# Side-chain replacements in an antibody Fv against NADH-quinone reductase subunit B

The target is Na(+)-translocating NADH-quinone reductase subunit B from Gammaproteobacteria, or possibly one domain of it.

Target sequence: MIKFLMSSIAKQPISIDKLEVQSFEMNVYLVKLHTLHSAGFVYDKNDRPMRFHNSQQVRDAFEQCDVKEAVMVHDSPYDEMVGNPNKAEQSTEMPFSMQQPY

Starting Fv: VH: EVQLVESGAEVKKPGSSVKVSCKASGGDFKYYATSWVRQAPGQGLEWMGRIIPFTDVTRYAQKFQGRVTITADESTSTAYMELSSLRSEDTAVYYCARSLSESSKIILAYWGQGTTVTVSS VL: QSALTQPASVSGSLGQSVTISCTGTSSDIGGYNSVSWYQQHPGKAPNLMIYDSKRASGVSNRFSGSKSGNTASLTISGLQAEDEADYYCSSETNRKDLVFGGGTKLTVL

This is the structural model for those sequences.
Amino acid sequence: MIKFLMSSIAKQPISIDKLEVQSFEMNVYLVKLHTLHSAGFVYDKNDRPMRFHNSQQVRDAFEQCDVKEAVMVHDSPYDEMVGNPNKAEQSTEMPFSMQQPY
Amino acid sequence: EVQLVESGAEVKKPGSSVKVSCKASGGDFKYYATSWVRQAPGQGLEWMGRIIPFTDVTRYAQKFQGRVTITADESTSTAYMELSSLRSEDTAVYYCARSLSESSKIILAYWGQGTTVTVSS
Amino acid sequence: QSALTQPASVSGSLGQSVTISCTGTSSDIGGYNSVSWYQQHPGKAPNLMIYDSKRASGVSNRFSGSKSGNTASLTISGLQAEDEADYYCSSETNRKDLVFGGGTKLTVL
């Protein structure tokens, strides 16, 4: 698992095989990227996981990237769960549109 | 209440660069796009580009691509516009403006007072 | 790229109404493009008046905006001397670039 710096992506857009919008709490979203060779969370300039307020901020951040698939991992309290191998069964993945509202 | 204060007037020679600052106060700086718009004497408004400070994602109008660099410093709530290879045609008032909302729409709700840049040979 | 076309000038008498047009292509205005209107008095920064046919905060209800097809319109009713200014429309093309019209000078007679 690597760190993706948002500022680096902004300067040099990349190809993204899968973009996951992970909902932790109300108004807190983290983004996990899967590329051909790497996977990891998006980080801010202060080396912290980047916290997005809403879906539109995510669309705006990656508008210049080639995103092949995007999903939202809906409201999973996995930070509160013991290392449960059934995490995916307790999470809801929903399609997430990268299309800008017109 | 959002306020944008720009740096002072500049007099430049052709071929040089200018960097104008735009300090924001009274609102959230990092989540809103800051645009730069210029106006040559007796002419209309011309959008140059914008930055979203939160992500550093920029977009530049095609006319200025390669000559303009827009940056933002979240710690000081300040955006910057640098225009290089100045020509007499770049003589204008340069405005910074912030978008109304966090949406992708560019609706310029708040404006700086303008910075006069004069390029004379 | 297509520029937004505005009349160079319009005029009206005190108390009358005027309409300023802003015409582009279907990719500039005709779709779901966000259109805004700005007022600029001499020596001053522009001021947002209308966005997406809504009045900006503090703007008199004498100002209204509409859009039909490839044309947006700004209507100013009950003209006052203070309305004498330059007016610019803008549209966000393909959601990426902002484009301004050439501006319209409103003269109040």

The site combines helices and loops. Target M6, A10, M50, F52 and A61 offer nonpolar surface, while K45, H53, Q57, E63 and Q64 supply charged and polar partners. The starting Fv engages it mostly through CDR-H2. Binder residues are labelled heavy or light and numbered sequentially along each chain, without an antibody numbering scheme. All structures and outcomes here are computed, and none comes from an assay.

1. Heavy P53Q replaces a CDR-H2 proline that only grazes target K45. The likely effect is that predicted binding gets weaker, so the proline stays. The glutamine finds no lasting partner, and the proline's rigidity may help shape the loop.

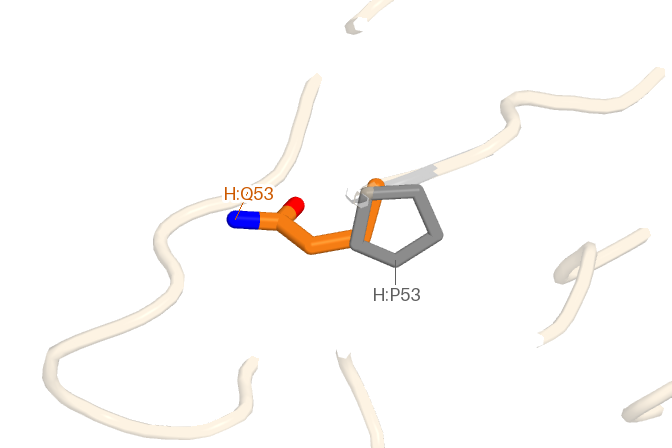
Heavy P53Q, with the old side chain gray and the new one orange; target residues, blue in these close-ups, are too distant to appear here. In every panel, a dashed line is a polar contact in that particular model; the discussion ignores those that don't recur across predictions.

2. Heavy Y31L/light Y32F changes two tyrosines: the heavy one hydrogen-bonds to and rests against target H53, and the light one leans on target Y102. In the computational screen, the pair is predicted to weaken binding greatly and is dropped. No reliable bound arrangement emerges. Losing both hydroxyls and one aromatic ring could explain this, but neither replacement can be blamed separately.

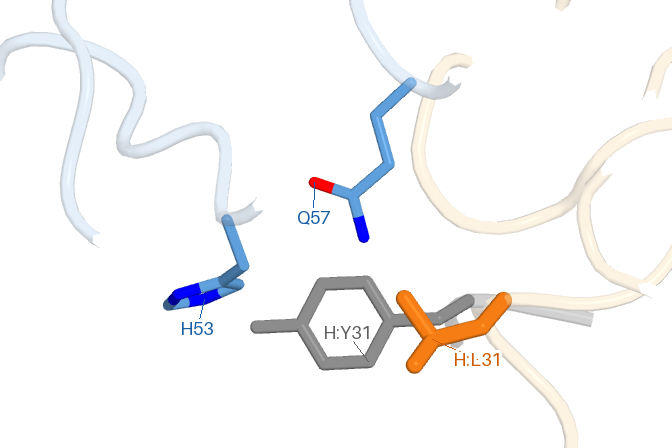
Heavy Y31L beside target H53 and Q57.

3. Heavy K105R/light N33D alters CDR-H3 and CDR-L1 residues that have no consistent target contact. Basically, the pair pushes predicted binding upward, and both are carried forward. Heavy R105 now lies against target Y102, and neighbouring heavy S104 gains packing and hydrogen bonding with target D60. Light D33 still has no steady partner. Arginine's flat guanidinium group may suit the aromatic ring, though this variant cannot divide the credit.

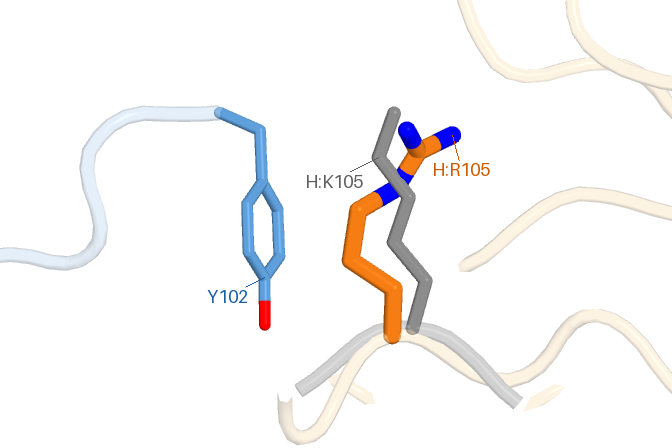
Heavy K105R with target Y102.

4. Heavy F54H/T55N changes adjacent CDR-H2 residues. The phenylalanine nestles against target M50, F52 and Q57, and the threonine against target M6 and A61. Applied to the best design so far, the pair strongly disfavors modelled binding and is discarded. The Fv cannot be placed with confidence, plausibly because both new side chains are too polar for this largely hydrophobic patch.

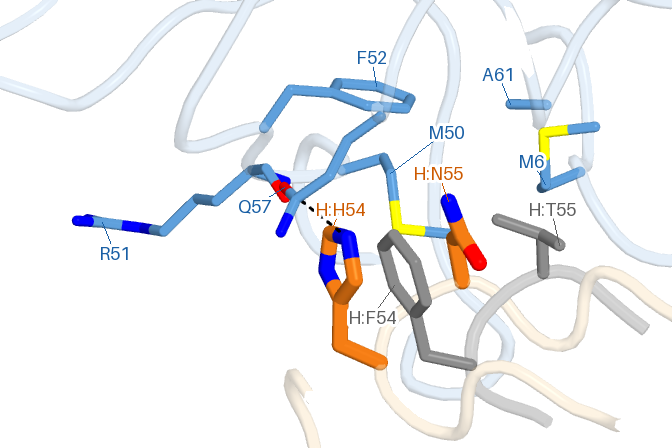
Heavy F54H/T55N among target M6, M50, F52, Q57 and A61.

5. Heavy F54S alone replaces the ring that meets target M50, F52 and Q57. Under this replacement, computed affinity goes down sharply, and the phenylalanine is retained. There is no dependable model of the complex. Position 54 therefore matters by itself, probably because serine is too small and polar to cover the methionine and aromatic surface.

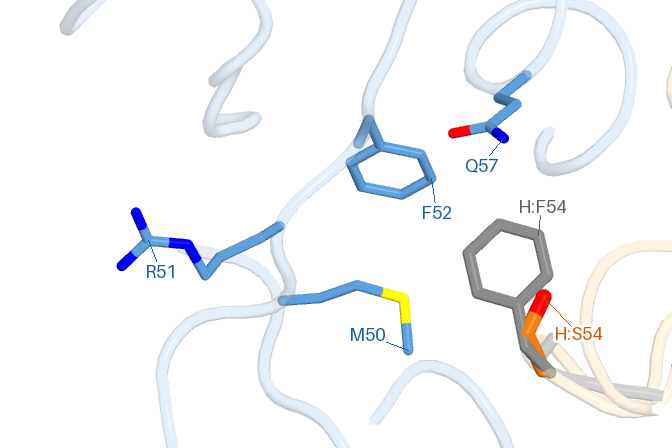
Heavy F54S facing target M50, R51, F52 and Q57.

6. Heavy T55I/T58K replaces one threonine touching target M6 and A61 and another that makes a backbone hydrogen bond to target Q64. In silico, affinity declines steeply relative to the best design so far, so both threonines stay. The binding geometry is unresolved. Isoleucine might crowd a snug spot despite being hydrophobic, or lysine might add unwelcome charge.

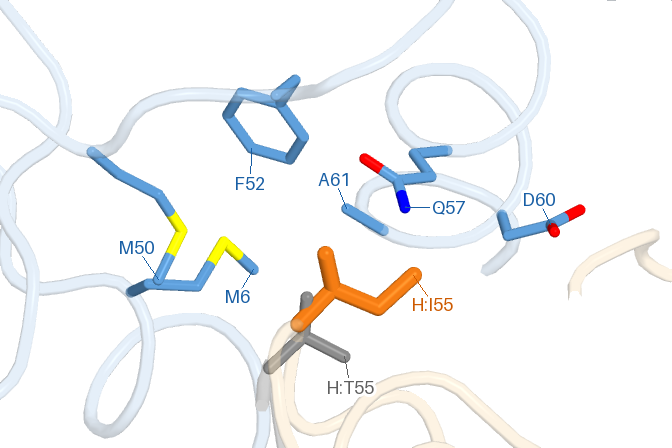
Heavy T55I overlaid on the earlier design's pose, near target M6, M50, F52 and A61.

7. Heavy R50A/F54R removes an arginine salt-bridged to target E63 and puts another in place of the ring contacting target M50, F52 and Q57. The likely effect is much weaker predicted binding, and neither replacement is kept. No convincing complex forms in the model. A charge on the hydrophobic patch and the missing salt bridge could both contribute.

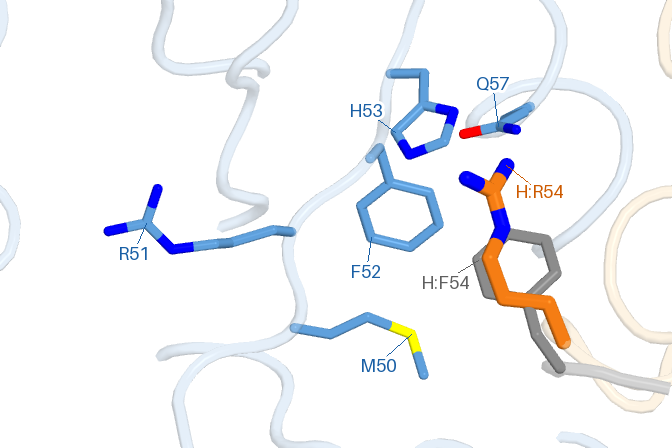
Heavy F54R overlaid on the earlier design's pose, near target M50, F52 and Q57.

8. Heavy I52K replaces a CDR-H2 isoleucine that brushes target D60. The screen predicts weaker binding, so the isoleucine remains. Lysine does form a salt bridge with target D60, but heavy S104 loses its hydrogen bonding to that residue, and heavy E74 in the framework loses its bridge to target K45. The new charge pair seems to displace more than it adds.

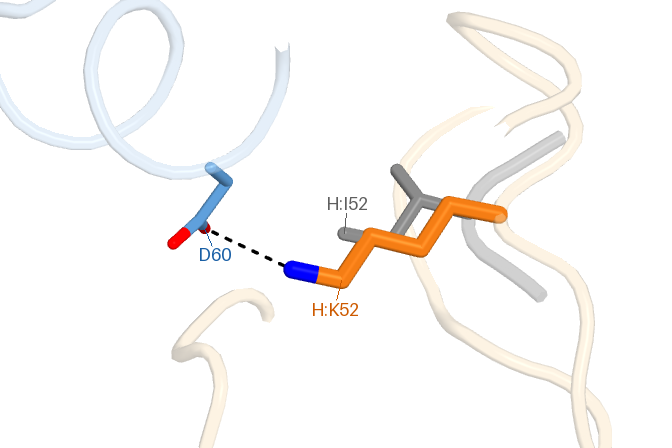
Heavy I52K next to target D60.

9. Heavy E102H changes a CDR-H3 glutamate that hydrogen-bonds to target Q57. Basically, it pushes expected binding far downward and is set aside. With no trustworthy pose to inspect, one guess is that histidine cannot match the carboxylate's reach and hydrogen-bond acceptance.

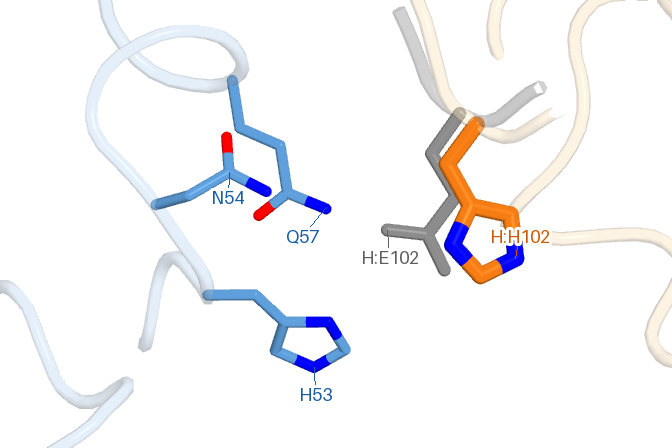
Heavy E102H overlaid on the earlier design's pose, with target H53, N54 and Q57.

10. Heavy D56E lengthens a CDR-H2 acid that forms a salt bridge with target K45. Applied to the best design so far, it favors predicted binding and is adopted. Glutamate keeps the same bridge, so the contacts do not explain the gain. The extra methylene may let the charges meet with less strain.

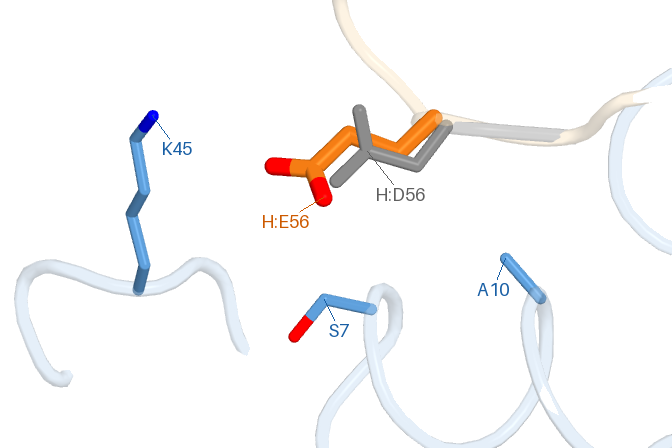
Heavy D56E with target S7, A10 and K45.

11. Heavy F54K/E102K replaces the ring against target M50, F52 and Q57, plus a glutamate that now only skims target N54, Q57 and D60. Under this pair, modelled affinity falls a long way, and both are dropped. The Fv has no well-defined placement. Every earlier change at either position also fares badly, so lost aromatic packing and charge reversal are both plausible causes.

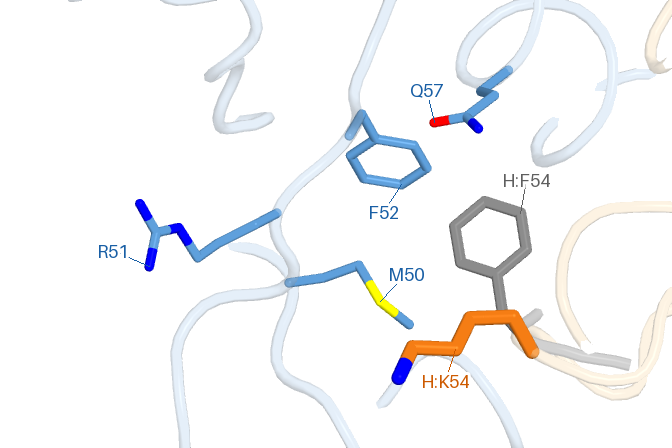
Heavy F54K overlaid on the earlier design's pose, with target M50, R51, F52 and Q57.

12. Heavy I107T changes a CDR-H3 residue with no persistent target contact. In silico, affinity improves over the best design so far, and the threonine is carried forward. It makes no steady contact either, but the interface shifts. Heavy I52 settles against target D60, heavy R105 forms a salt bridge with that aspartate, and heavy S103 hydrogen-bonds to target N54. Meanwhile, heavy R50 loses its bridge to target E63, and heavy S104 its hydrogen bonding to target D60. The benefit is presumably indirect, with a smaller, more polar side chain letting the loop sit differently.

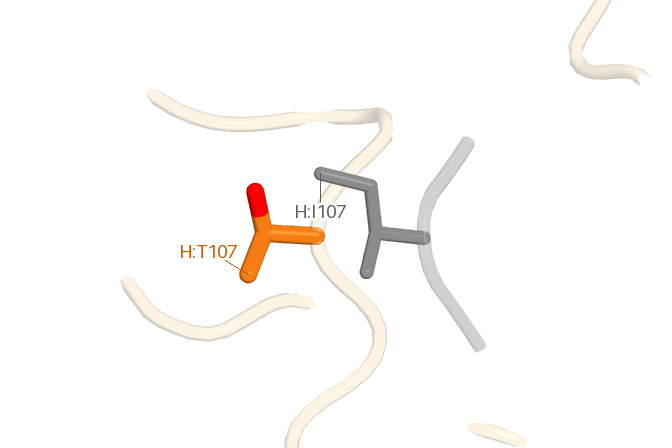
Heavy I107T, with no target residue near enough to draw.

13. Heavy R59N replaces a CDR-H2 arginine that at this stage forms a salt bridge with target E63. The likely effect is that computed binding gets much weaker, so the arginine stays. The model finds no secure docking. Asparagine is short and neutral, and probably leaves target E63 poorly paired now that heavy R50 no longer bridges it.

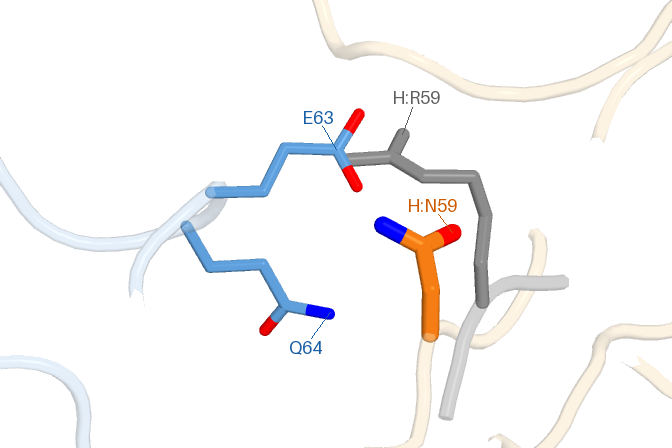
Heavy R59N beside target E63 and Q64.

14. Heavy T58N/light D33N changes the threonine with a backbone hydrogen bond to target Q64 and reverts an aspartate in slight contact with target Y102. The screen predicts far weaker binding, and neither is adopted. The bound arrangement is uncertain. A backbone bond needs no particular side chain, so threonine may instead support local shape, or the light-chain charge may matter.

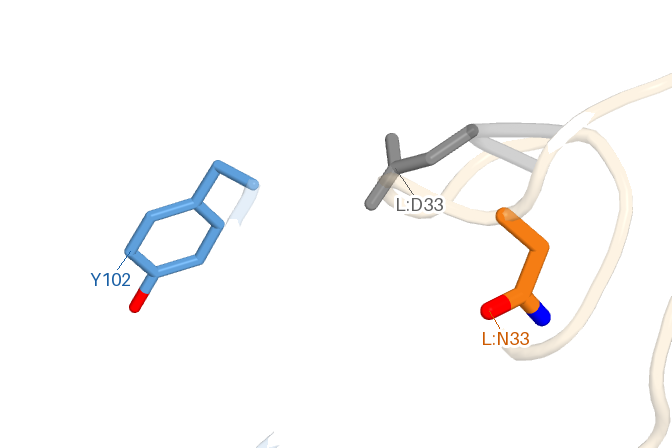
Light D33N overlaid on the earlier design's pose, near target Y102.

15. Heavy S103Y replaces a CDR-H3 serine that hydrogen-bonds to target N54 and sits against target Q56. Basically, it pushes predicted binding steeply downward, and the serine is kept. No credible pose results. Tyrosine retains a hydroxyl but holds it much farther out, on a ring that probably does not fit.

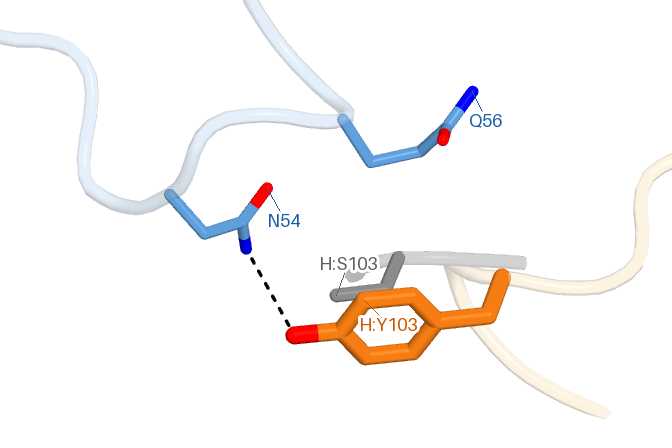
Heavy S103Y with target N54 and Q56.

16. Heavy R105K reverts the arginine, which now bridges to target D60 and both hydrogen-bonds to and lies against target Q100. Applied to the best design so far, it disfavors modelled binding, so arginine remains. Lysine holds no stable contact. Heavy E102 and S103 lose their hydrogen bonds to target H53 and N54, respectively, and light K96 leaves target E63. Some older interactions return without compensating: heavy Y31 with target H53, heavy R50 with target E63, and heavy S104 with target D60. Since the charge is unchanged, arginine's shape and broader hydrogen bonding seem to be what counts.

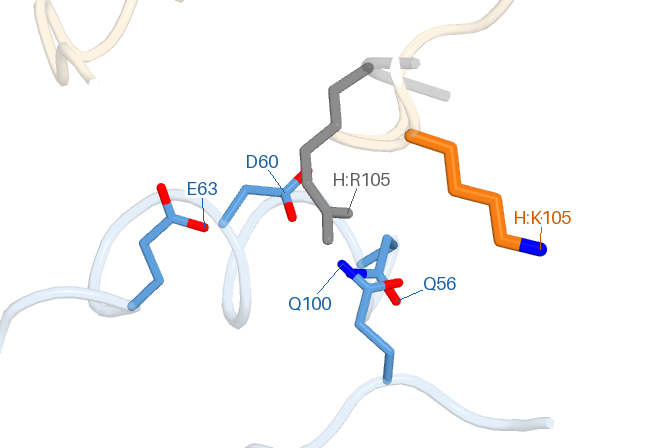
Heavy R105K among target Q56, D60, E63 and Q100.

The best design overall is variant 12, which carries heavy D56E/K105R/I107T and light N33D. It is predicted to bind far better than the start, with a confidently modelled interface.

Final Fv: VH: EVQLVESGAEVKKPGSSVKVSCKASGGDFKYYATSWVRQAPGQGLEWMGRIIPFTEVTRYAQKFQGRVTITADESTSTAYMELSSLRSEDTAVYYCARSLSESSRITLAYWGQGTTVTVSS VL: QSALTQPASVSGSLGQSVTISCTGTSSDIGGYDSVSWYQQHPGKAPNLMIYDSKRASGVSNRFSGSKSGNTASLTISGLQAEDEADYYCSSETNRKDLVFGGGTKLTVL

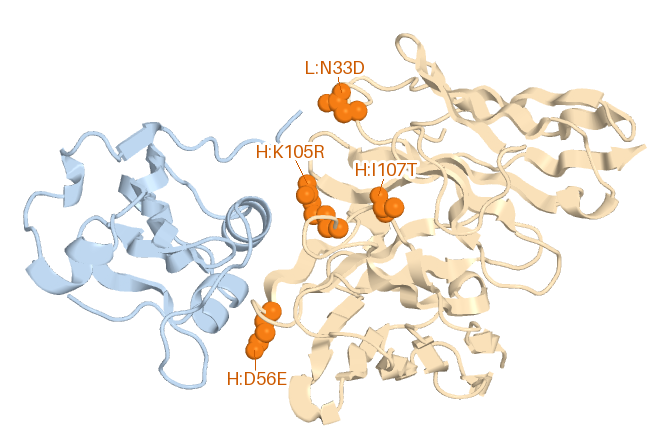
The whole final complex, with the target pale blue, the binder pale orange and side chains that differ from the start as orange spheres.

Against this target, the predictions favor a CDR-H2 that covers the nonpolar patch. That means phenylalanine at heavy 54 against target M50 and F52, accompanied by compact heavy T55 and V57 on the helices, although V57 is never varied. Heavy P53 and T58 are worth retaining, possibly for loop shape, with the caveat that both threonines are tested only in paired replacements.

Around that patch, the predictions favor matched charges: glutamate at heavy 56 for target K45, arginine at heavy 59 for target E63, and arginine at heavy 105 for target D60 and nearby Q100. The polar stretch from target H53 to Q57 suits glutamate at heavy 102 and a small serine at heavy 103. Threonine at heavy 107 appears to help indirectly, while the separate value of light D33 is unknown.

They argue against polar or charged replacements at heavy 54, bulk at heavy 103, losing the acid at heavy 102 or the base at heavy 59, and lysine at heavy 52 or 105, even where its charge looks like a match.